Mutating an antibody Fv against an ATP synthase subunit domain

The target was an ATP synthase F1 complex delta/epsilon subunit N-terminal domain-containing protein from unclassified Candidatus Omnitrophota.

Target sequence: MAPSYKLRVITPHGEAYSGDVTHTLLPAEDGLVGVLAHHAPYVTSSQGGPLRIRETDGSEKVFRVGIGFFEVAHNEATFLTQSFTSTLSH

Starting Fv, numbered sequentially along each chain: VH: DVKLVESGGGLVKLGGSLKLSCAASGFTFSRNWMSWVRQTPEKRLELVAVILATGVPIYYPDTVKGRFTISRDNAQNTLYLQMSSLKSEDTALYYCARVELGFGYLLGYWGQGTTLTVSS VL: DVVMTQTPLSLPVSLGDQASISCRSSQSLDYEGKKAPLHWYLQKPGQSPKLLIYKVSNRASGVPDRFSGSGSGTDFTLKISRVEAEDLGVYFCSQSQYVPITFGGGTKLEIK

A model of the two together, with the target as the first chain:
Amino acid sequence: MAPSYKLRVITPHGEAYSGDVTHTLLPAEDGLVGVLAHHAPYVTSSQGGPLRIRETDGSEKVFRVGIGFFEVAHNEATFLTQSFTSTLSH
Amino acid sequence: DVKLVESGGGLVKLGGSLKLSCAASGFTFSRNWMSWVRQTPEKRLELVAVILATGVPIYYPDTVKGRFTISRDNAQNTLYLQMSSLKSEDTALYYCARVELGFGYLLGYWGQGTTLTVSS
Amino acid sequence: DVVMTQTPLSLPVSLGDQASISCRSSQSLDYEGKKAPLHWYLQKPGQSPKLLIYKVSNRASGVPDRFSGSGSGTDFTLKISRVEAEDLGVYFCSQSQYVPITFGGGTKLEIK
């Protein structure tokens, strides 16, 4: 079983996502940054863009996020962002 | 119960420095974002700093940037505000507040405040 | 920063009156058809601000139903249907749609 961590995505309306994930690929200032479980403490600003997550069942989801900040520490991550929308593709 | 107790306020001359403290209890301090808010003599409220759970500051208004530093000691459940180069417009009641993320980013719990007076 | 403008600055009332406080933002606070992140705080004399209403119309725990909030876009209203002595103090609106959180200038509810 791949190691996991708790991810929350917070918008002005409230908590838009909460789940256990094995990987998050986030749009940091200098490009896309991947975060695995047990990551060292890390903070970055984000200008927005695609957020890719892998949940514990192996599924991958892609969202679009706005500007904000990401923090991970103690195996918990929080993304505060202006917007969070599902990427609907068929 | 969430409790926030500010201390360290006082009378300071123009250009002086002062460090405020906020003792926190009743919640897991190390996992919560914290802030300082000031209330001017005219009763206006202004956010003056925000700090992440990890101790990284993410916000200062231009009016205090470079002069104020928010910090925290998660082992002692204490939030700090180091203020320097103080100006008369910094005279205010300073509140410690917990940032609520589950209600859409608001300040749900406030201390009783500590007063800074900057004299000429 | 989003400027929040409250009117009136002072609202003298008699106990039992209805009171109405206006809050206007310099930018729309609309959020995808959902209640705006517009909040109200009450600061009673000698106390710190306490959350009263969040997201336009949701009463915080312990807040009586004589308090109601409404509005959208740039215009928001707090109403008190029958003012009681415990309602006196300064009311602040606040927005959290945009960083940083900003506050209105306050409305003092006081006895005529």
């Amino acid at each position: 079983m791949a190691p996991s961590y708790k991810l929350r995505v917070i918008t002005p309306h409230g908590e838009a996502y909460s789940g256990d994930v094995t990987h998050t690929l986030l749009p940091a200032e200098d490009g896309l940054v991947g975060v695995l479980a047990h990551h060292a403490p890390y903070v970055t600003s984000s200008q927005g863009g695609p957020l890719r997550i892998r949940e514990t069942d192996g599924s991958e989801k892609v969202f679009r996020v706005g500007i904000g900040f990401f923090e991970v520490a103690h195996n918990e991550a929080t993304f505060l962002t202006q917007s969070f929308t599902s990427t609907l593709s068929h | 119960d969430v409790k926030l107790v500010e201390s360290g306020g006082g009378l300071v001359k123009l250009g002086g420095s002062l460090k405020l403290s906020c003792a926190a209890s009743g919640f897991t301090f190390s996992r919560n974002w914290m802030s300082w808010v000031r209330q001017t003599p005219e009763k206006r409220l202004e956010l003056v700093a925000v700090i992440l759970a990890t101790g990284v500051p993410i916000y200062y208004p231009d009016t205090v940037k470079g002069r104020f530093t928010i910090s925290r000691d998660n082992a002692q459940n204490t939030l700090y505000l180091q203020m320097s180069s103080l100006k008369s417009e910094d005279t205010a009641l300073y509140y410690c507040a917990r940032v609520e993320l589950g209600f859409g980013y608001l300040l749900g719990y406030w201390g009783q405040g500590t007063t800074l007076t900057v004299s000429s | 920063d989003v400027v929040m403008t409250q009117t009136p600055l002072s609202l003298p009332v008699s106990l039992g009156d209805q009171a109405s406080i206006s809050c206007r933002s310099s930018q729309s606070l609309d959020y995808e058809g959902k209640k705006a992140p517009l909040h109200w705080y009450l600061q009673k004399p000698g106390q710190s601000p306490k959350l009263l209403i969040y997201k336009v119309s949701n009463r915080a725990s312990g807040v009586p139903d004589r308090f109601s909030g409404s509005g959208s876009g740039t215009d928001f209203t707090l109403k008190i249907s029958r003012v009681e002595a415990e309602d006196l103090g300064v009311y602040f609106c606040s927005q959290s749609q945009y960083v940083p959180i900003t506050f209105g200038g306050g409305t003092k509810l006081e006895i005529k």

All structures and outcomes here were computed predictions, not measurements.

Trial 1 changed heavy-chain R to K at position 31 and G to S at position 104. R31 had formed a salt bridge with target E76, while G104 lay lightly against target residues T11 to G14. The pair appeared detrimental to predicted binding. The complex could not be modelled reliably, so it was unclear whether the shorter cation or the added serine side chain was responsible.

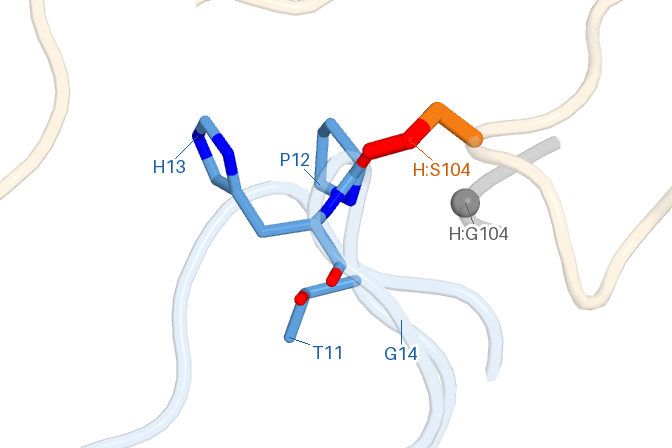
Heavy-chain G to S at position 104 near target T11 to G14, with the old side chain gray, the new one orange and target residues blue. Each close-up shows one of several predicted models, with close polar atoms joined by dashes; the text counts only contacts that most of the models share.

Trial 2 changed heavy-chain T to I at position 54 and L to M at position 101. T54 had hydrogen-bonded to target E71, and L101 had rested against target I10. The predicted binding outlook was likely negative, and no dependable structure emerged. Isoleucine lacks threonine's hydroxyl, which may have left E71 short of a partner.

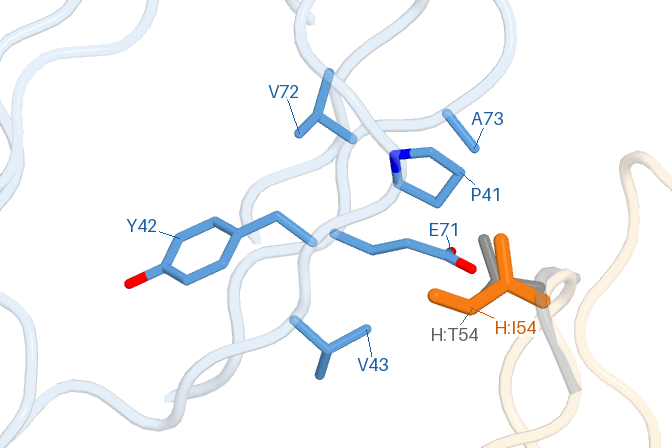
Heavy-chain T to I at position 54, with target P41 to V43 and E71 to A73.

Trial 3 changed heavy-chain L to K at position 101 and light-chain K to Q at position 55. L101 had contacted target I10, and K55 had hydrogen-bonded to the backbone of target H13. For binding to the target, the pair was predicted to be detrimental. The Fv's placement became uncertain. A charge beside greasy I10 or a weakened bond to H13 could each have accounted for this.

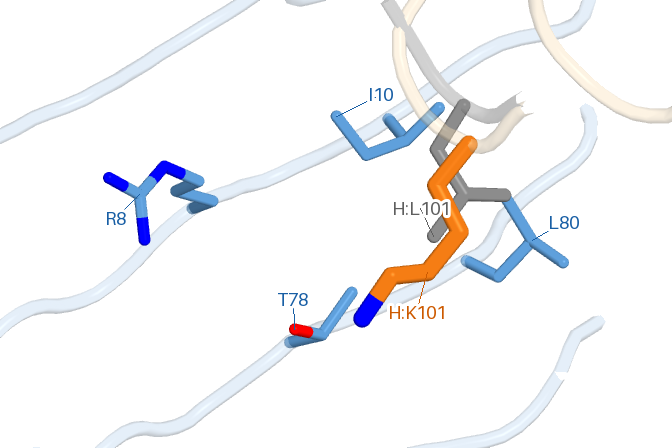
Heavy-chain L to K at position 101, with target R8, I10, T78 and L80.

Trial 4 changed heavy-chain Y to F at position 105 and light-chain K to R at position 34. The old residues had only grazed target L80 and H13, respectively. There was reason to expect neither stronger nor weaker binding, and the parent sequence was kept. F105 still grazed L80, while R34 settled more closely against H13. The tyrosine hydroxyl seemed dispensable here.

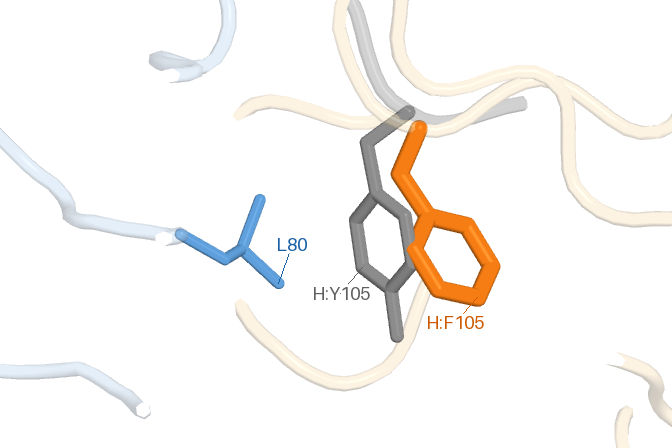
Heavy-chain Y to F at position 105, with target L80.

Trial 5 changed heavy-chain I to A at position 58 and F to Y at position 103. I58 had leaned on target F69, and F103 had brushed target G14. These mutations appeared detrimental to modelled binding and gave no trustworthy complex. Alanine may have been too small to cover the F69 ring, although it was not tested alone.

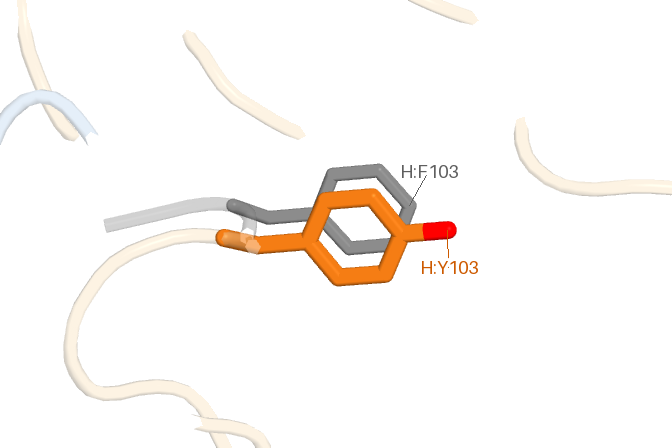
Heavy-chain F to Y at position 103, with no target residue close enough to draw.

Trial 6 changed only heavy-chain Y to H at position 105, where tyrosine had lightly touched target L80. The computed binding outlook was likely negative, with no reliable placement of the Fv. Since phenylalanine had been tolerated, the smaller, more polar ring probably suited this hydrophobic spot poorly.

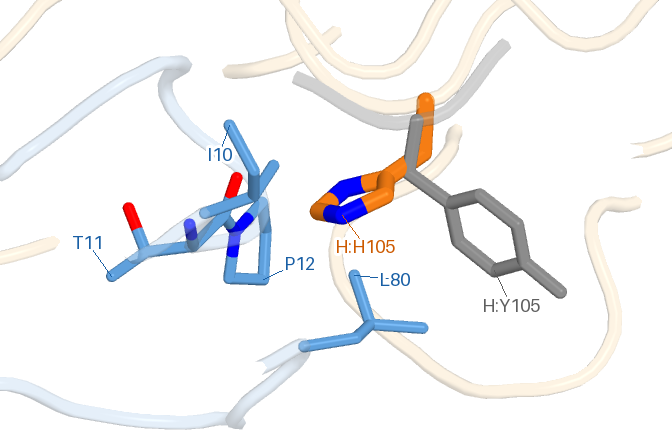
Heavy-chain Y to H at position 105, with target I10, T11, P12 and L80.

Trial 7 changed heavy-chain R to N at position 31 and L to I at position 52. R31 had paired with target E76, and L52 had lain against target V43 and E71. For binding, the combination was predicted to be detrimental, and the structure was uncertain. Asparagine cannot form a salt bridge, and isoleucine's branching might also have disturbed the fit.

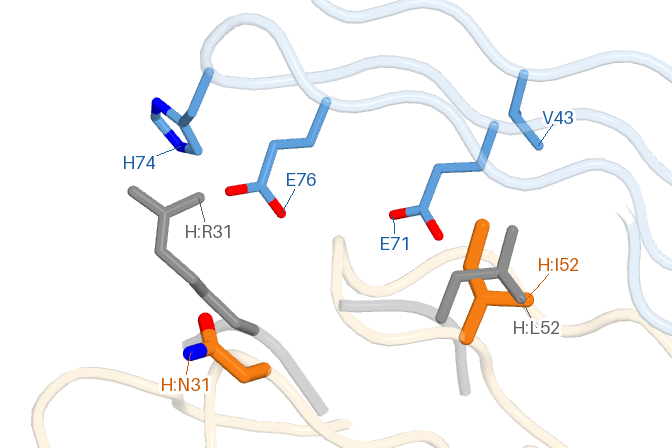
Heavy-chain L to I at position 52 and R to N at position 31, with target V43, E71, H74 and E76.

Trial 8 changed heavy-chain G to T at position 102 and G to Y at position 104. G102 had skimmed target G14 and E15, and G104 had skimmed T11 to G14. Binding was expected to be about the same, so the parent sequence stayed. Y104 contacted target T11, P12, L80 and T81 and hydrogen-bonded to Q82, while T102 grazed R8, I10 and G14. Heavy-chain L101 lost its hold on I10, however, suggesting that the loop had traded one set of contacts for another.

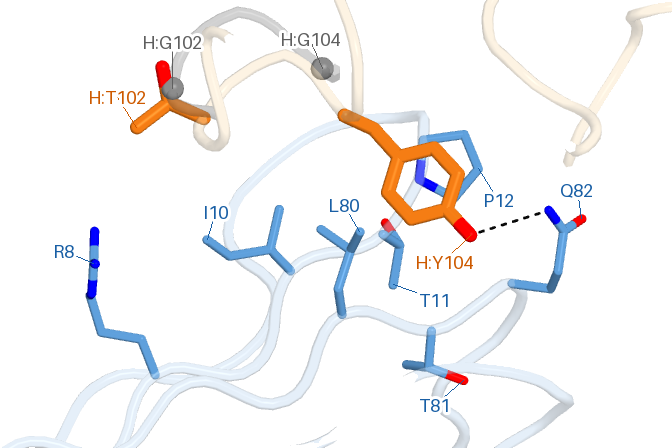
Heavy-chain G to Y at position 104 and G to T at position 102, with the old binder laid onto the new pose beside target R8, I10 to P12 and L80 to Q82.

Trial 9 changed heavy-chain G to K at position 102, again in marginal contact with target G14 and E15. The mutation appeared beneficial to predicted binding and entered the parent sequence. Lysine touched the same residues just as lightly, so contacts did not explain the gain. Longer-range attraction to acidic E15 was one possibility.

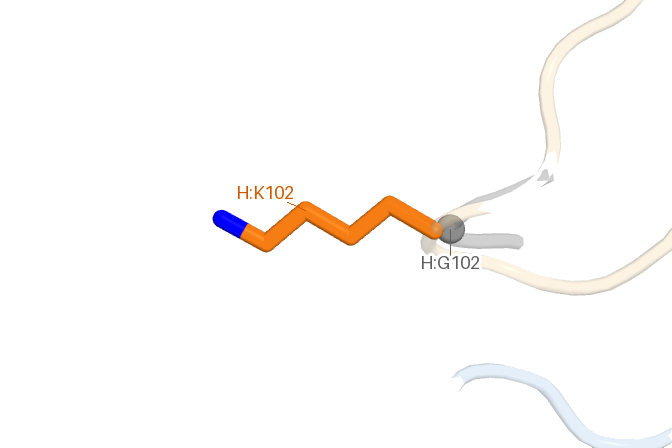
Heavy-chain G to K at position 102, with no target residue close enough to draw.

Trial 10 changed heavy-chain L to D at position 101 and light-chain E to K at position 32. L101 had sat against target I10, and E32 had brushed target S83. The predicted binding outlook was strongly negative, and no credible complex resulted. Burying aspartate against I10 would be costly, though the light-chain charge reversal may have contributed.

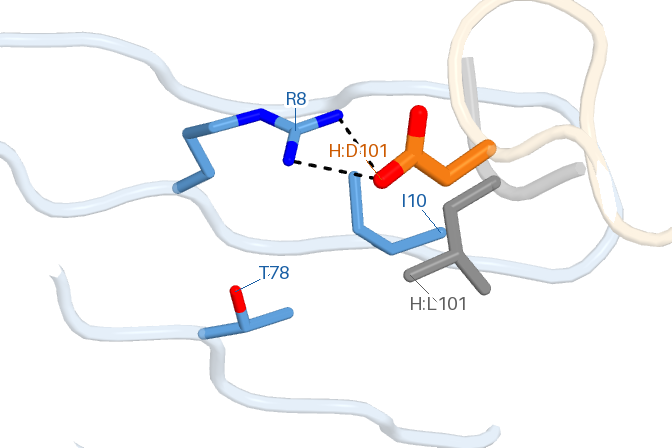
Heavy-chain L to D at position 101, with target R8, I10 and T78.

Trial 11 changed heavy-chain Y to R at position 105 and light-chain Y to G at position 31. Y105 now grazed target P12, while Y31 lay against P12 and H13. For binding, the pair was predicted to be highly detrimental, and the Fv could not be placed with confidence. Removing an aromatic cover from P12 and H13 and putting a charge at position 105 were both plausible causes.

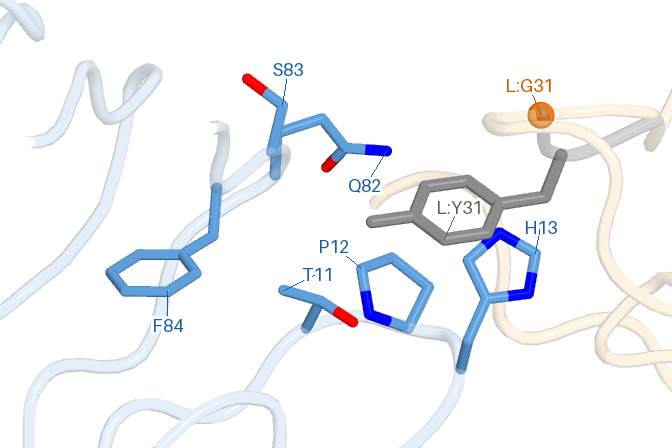
Light-chain Y to G at position 31, with target T11 to H13 and Q82 to F84.

Trial 12 changed heavy-chain W to F at position 33 and light-chain Y to F at position 98. W33 had hydrogen-bonded to target E71 and contacted L80, whereas Y98 had no steady target contact. There was reason to expect much stronger binding, and both mutations joined the parent sequence. F33 gave up the hydrogen bond but nestled against target E71, T78 and L80, while F98 still made no lasting contact. Heavy-chain L101 reached L80, and Y105 gained contact with I10 and a hydrogen bond to its backbone. The smaller ring may have let neighbouring residues move closer, but neither mutation was isolated.

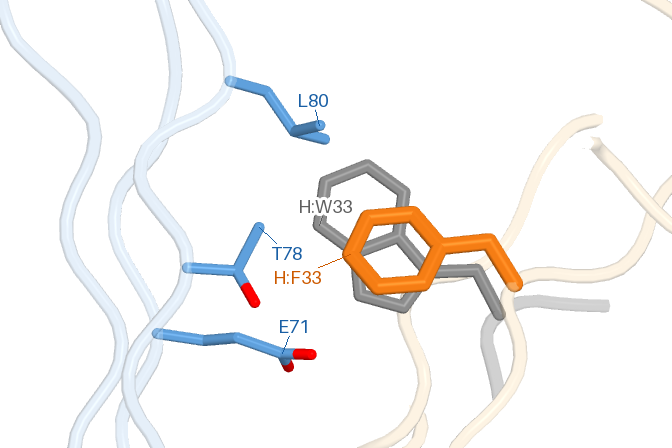
Heavy-chain W to F at position 33, with target E71, T78 and L80.

Trial 13 changed heavy-chain Y to L at position 105 and light-chain K to E at position 35. Y105 had come to contact target I10, T11, P12 and L80 and to hydrogen-bond with the I10 and T81 backbones. K35 had made a backbone hydrogen bond to target H13. The pair appeared beneficial to predicted binding and was carried forward. L105 rested on P12 and L80 and formed a backbone-to-backbone hydrogen bond with P12, while E35 merely grazed H13. Heavy-chain F33 lost contact with E71, and L101 with L80. Leucine kept position 105 hydrophobic, but the contacts did not clearly explain the gain.

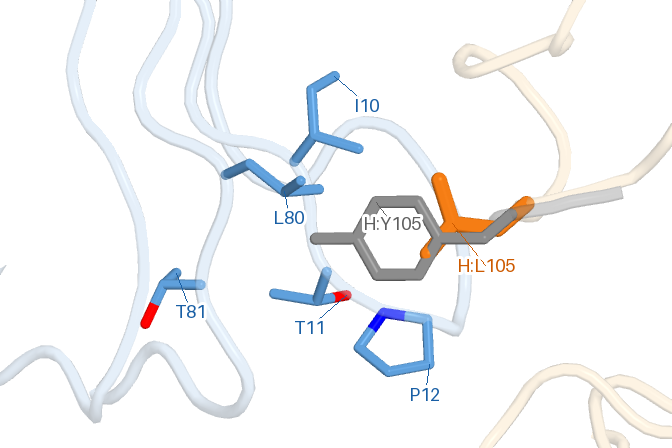
Heavy-chain Y to L at position 105, with target I10, T11, P12, L80 and T81.

Trial 14 changed heavy-chain K to H at position 102 and L to Q at position 105. K102 by now shared a backbone hydrogen bond with target E15, and L105 lay on P12 and L80. The modelled binding outlook was likely negative. H102 kept the backbone bond and pressed against E15. Q105 hydrogen-bonded to the target T11 backbone but lost leucine's contacts. Light-chain Y31 also bonded to T11, and heavy-chain F33 left T78. The new hydrogen bonds apparently did not repay the loss of hydrophobic contact or positive charge.

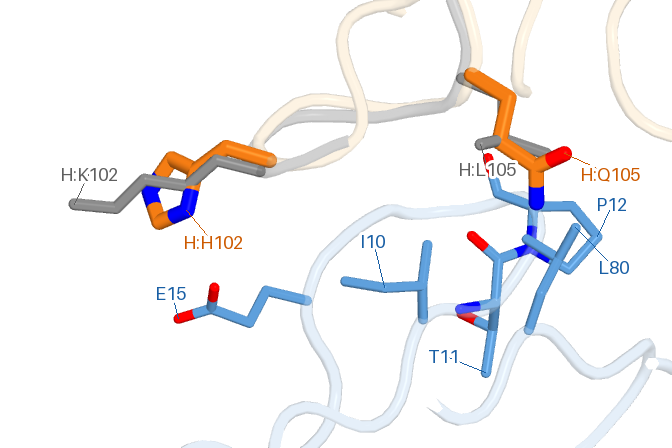
Heavy-chain L to Q at position 105 and K to H at position 102, with target I10, T11, P12, E15 and L80.

Trial 15 changed light-chain K to L at position 34 and P to Q at position 100. K34 had leaned on target H13, and P100 had no steady target contact. For binding, the pair was predicted to be highly beneficial, and it entered the parent sequence. L34 stayed against H13, and Q100 made no lasting contact. Light-chain F98, however, now engaged target F69, L80 and T81, while heavy-chain L105 let go of P12. Removing proline may have freed the loop bearing F98, although L34 could have shared the credit.

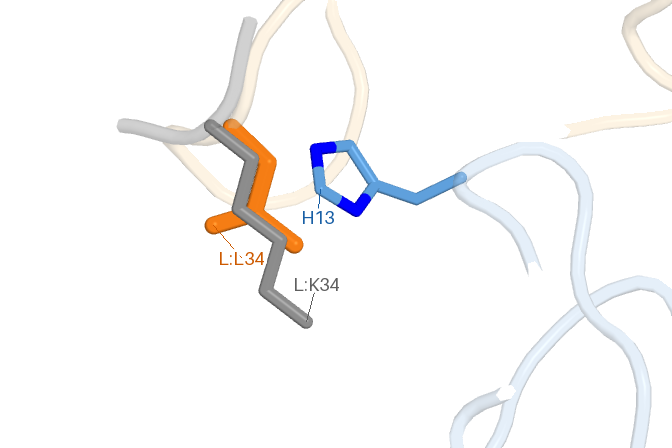
Light-chain K to L at position 34, with target H13.

Trial 16 changed light-chain F to L at position 98, where the ring had covered target F69, L80, T81 and Q82. Binding was expected to be neither stronger nor weaker, and the parent sequence was retained. L98 kept only the L80 and T81 contacts, suggesting that a smaller hydrophobic side chain sufficed.

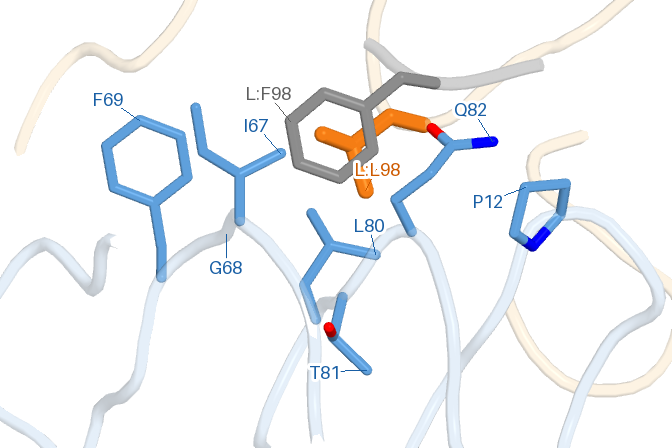
Light-chain F to L at position 98, with target P12, I67 to F69 and L80 to Q82.

The best design came from trial 15, with a confidently modelled interface and far better predicted binding than the start. It carried heavy-chain F33, K102 and L105 and light-chain L34, E35, F98 and Q100.

Final sequence: VH: DVKLVESGGGLVKLGGSLKLSCAASGFTFSRNFMSWVRQTPEKRLELVAVILATGVPIYYPDTVKGRFTISRDNAQNTLYLQMSSLKSEDTALYYCARVELKFGLLLGYWGQGTTLTVSS VL: DVVMTQTPLSLPVSLGDQASISCRSSQSLDYEGLEAPLHWYLQKPGQSPKLLIYKVSNRASGVPDRFSGSGSGTDFTLKISRVEAEDLGVYFCSQSQFVQITFGGGTKLEIK

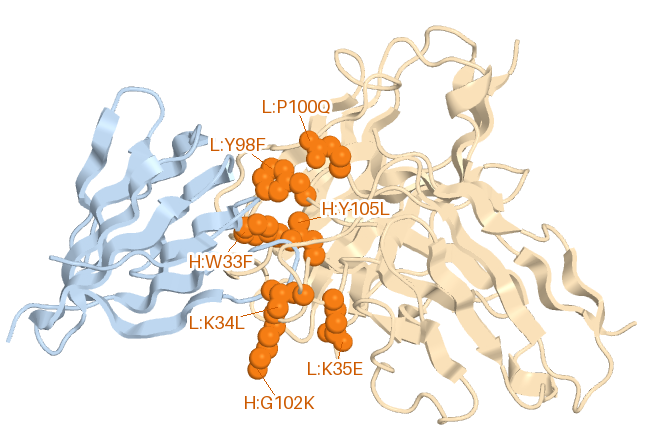
The whole final complex, with the target pale blue, the binder pale orange and side chains differing from the start as orange spheres.

Overall, the predictions favored hydrophobic cover for the target's strands: heavy-chain L101 on I10, L105 on L80, I58 on F69 and V56 on V43, with light-chain F98 or L98 on L80 and T81. At the target's P12 and H13 loop, they favored light-chain Y31, L34 and P37, with K55 bonding to the H13 backbone. Acidic target residues were met by heavy-chain R31 at E76, T54 and the A53 backbone at E71, and the K102 backbone at E15. Phenylalanine at heavy-chain 33 and glutamine at light-chain 100 each belonged to a strongly favored pair.

The predictions disfavored designs with polar or charged side chains at heavy-chain 101 or 105, and those replacing heavy-chain R31, T54 or I58 or light-chain Y31 or K55. Of these warnings, only histidine at heavy-chain 105 was tested alone. Extra contacts did not by themselves improve predicted binding.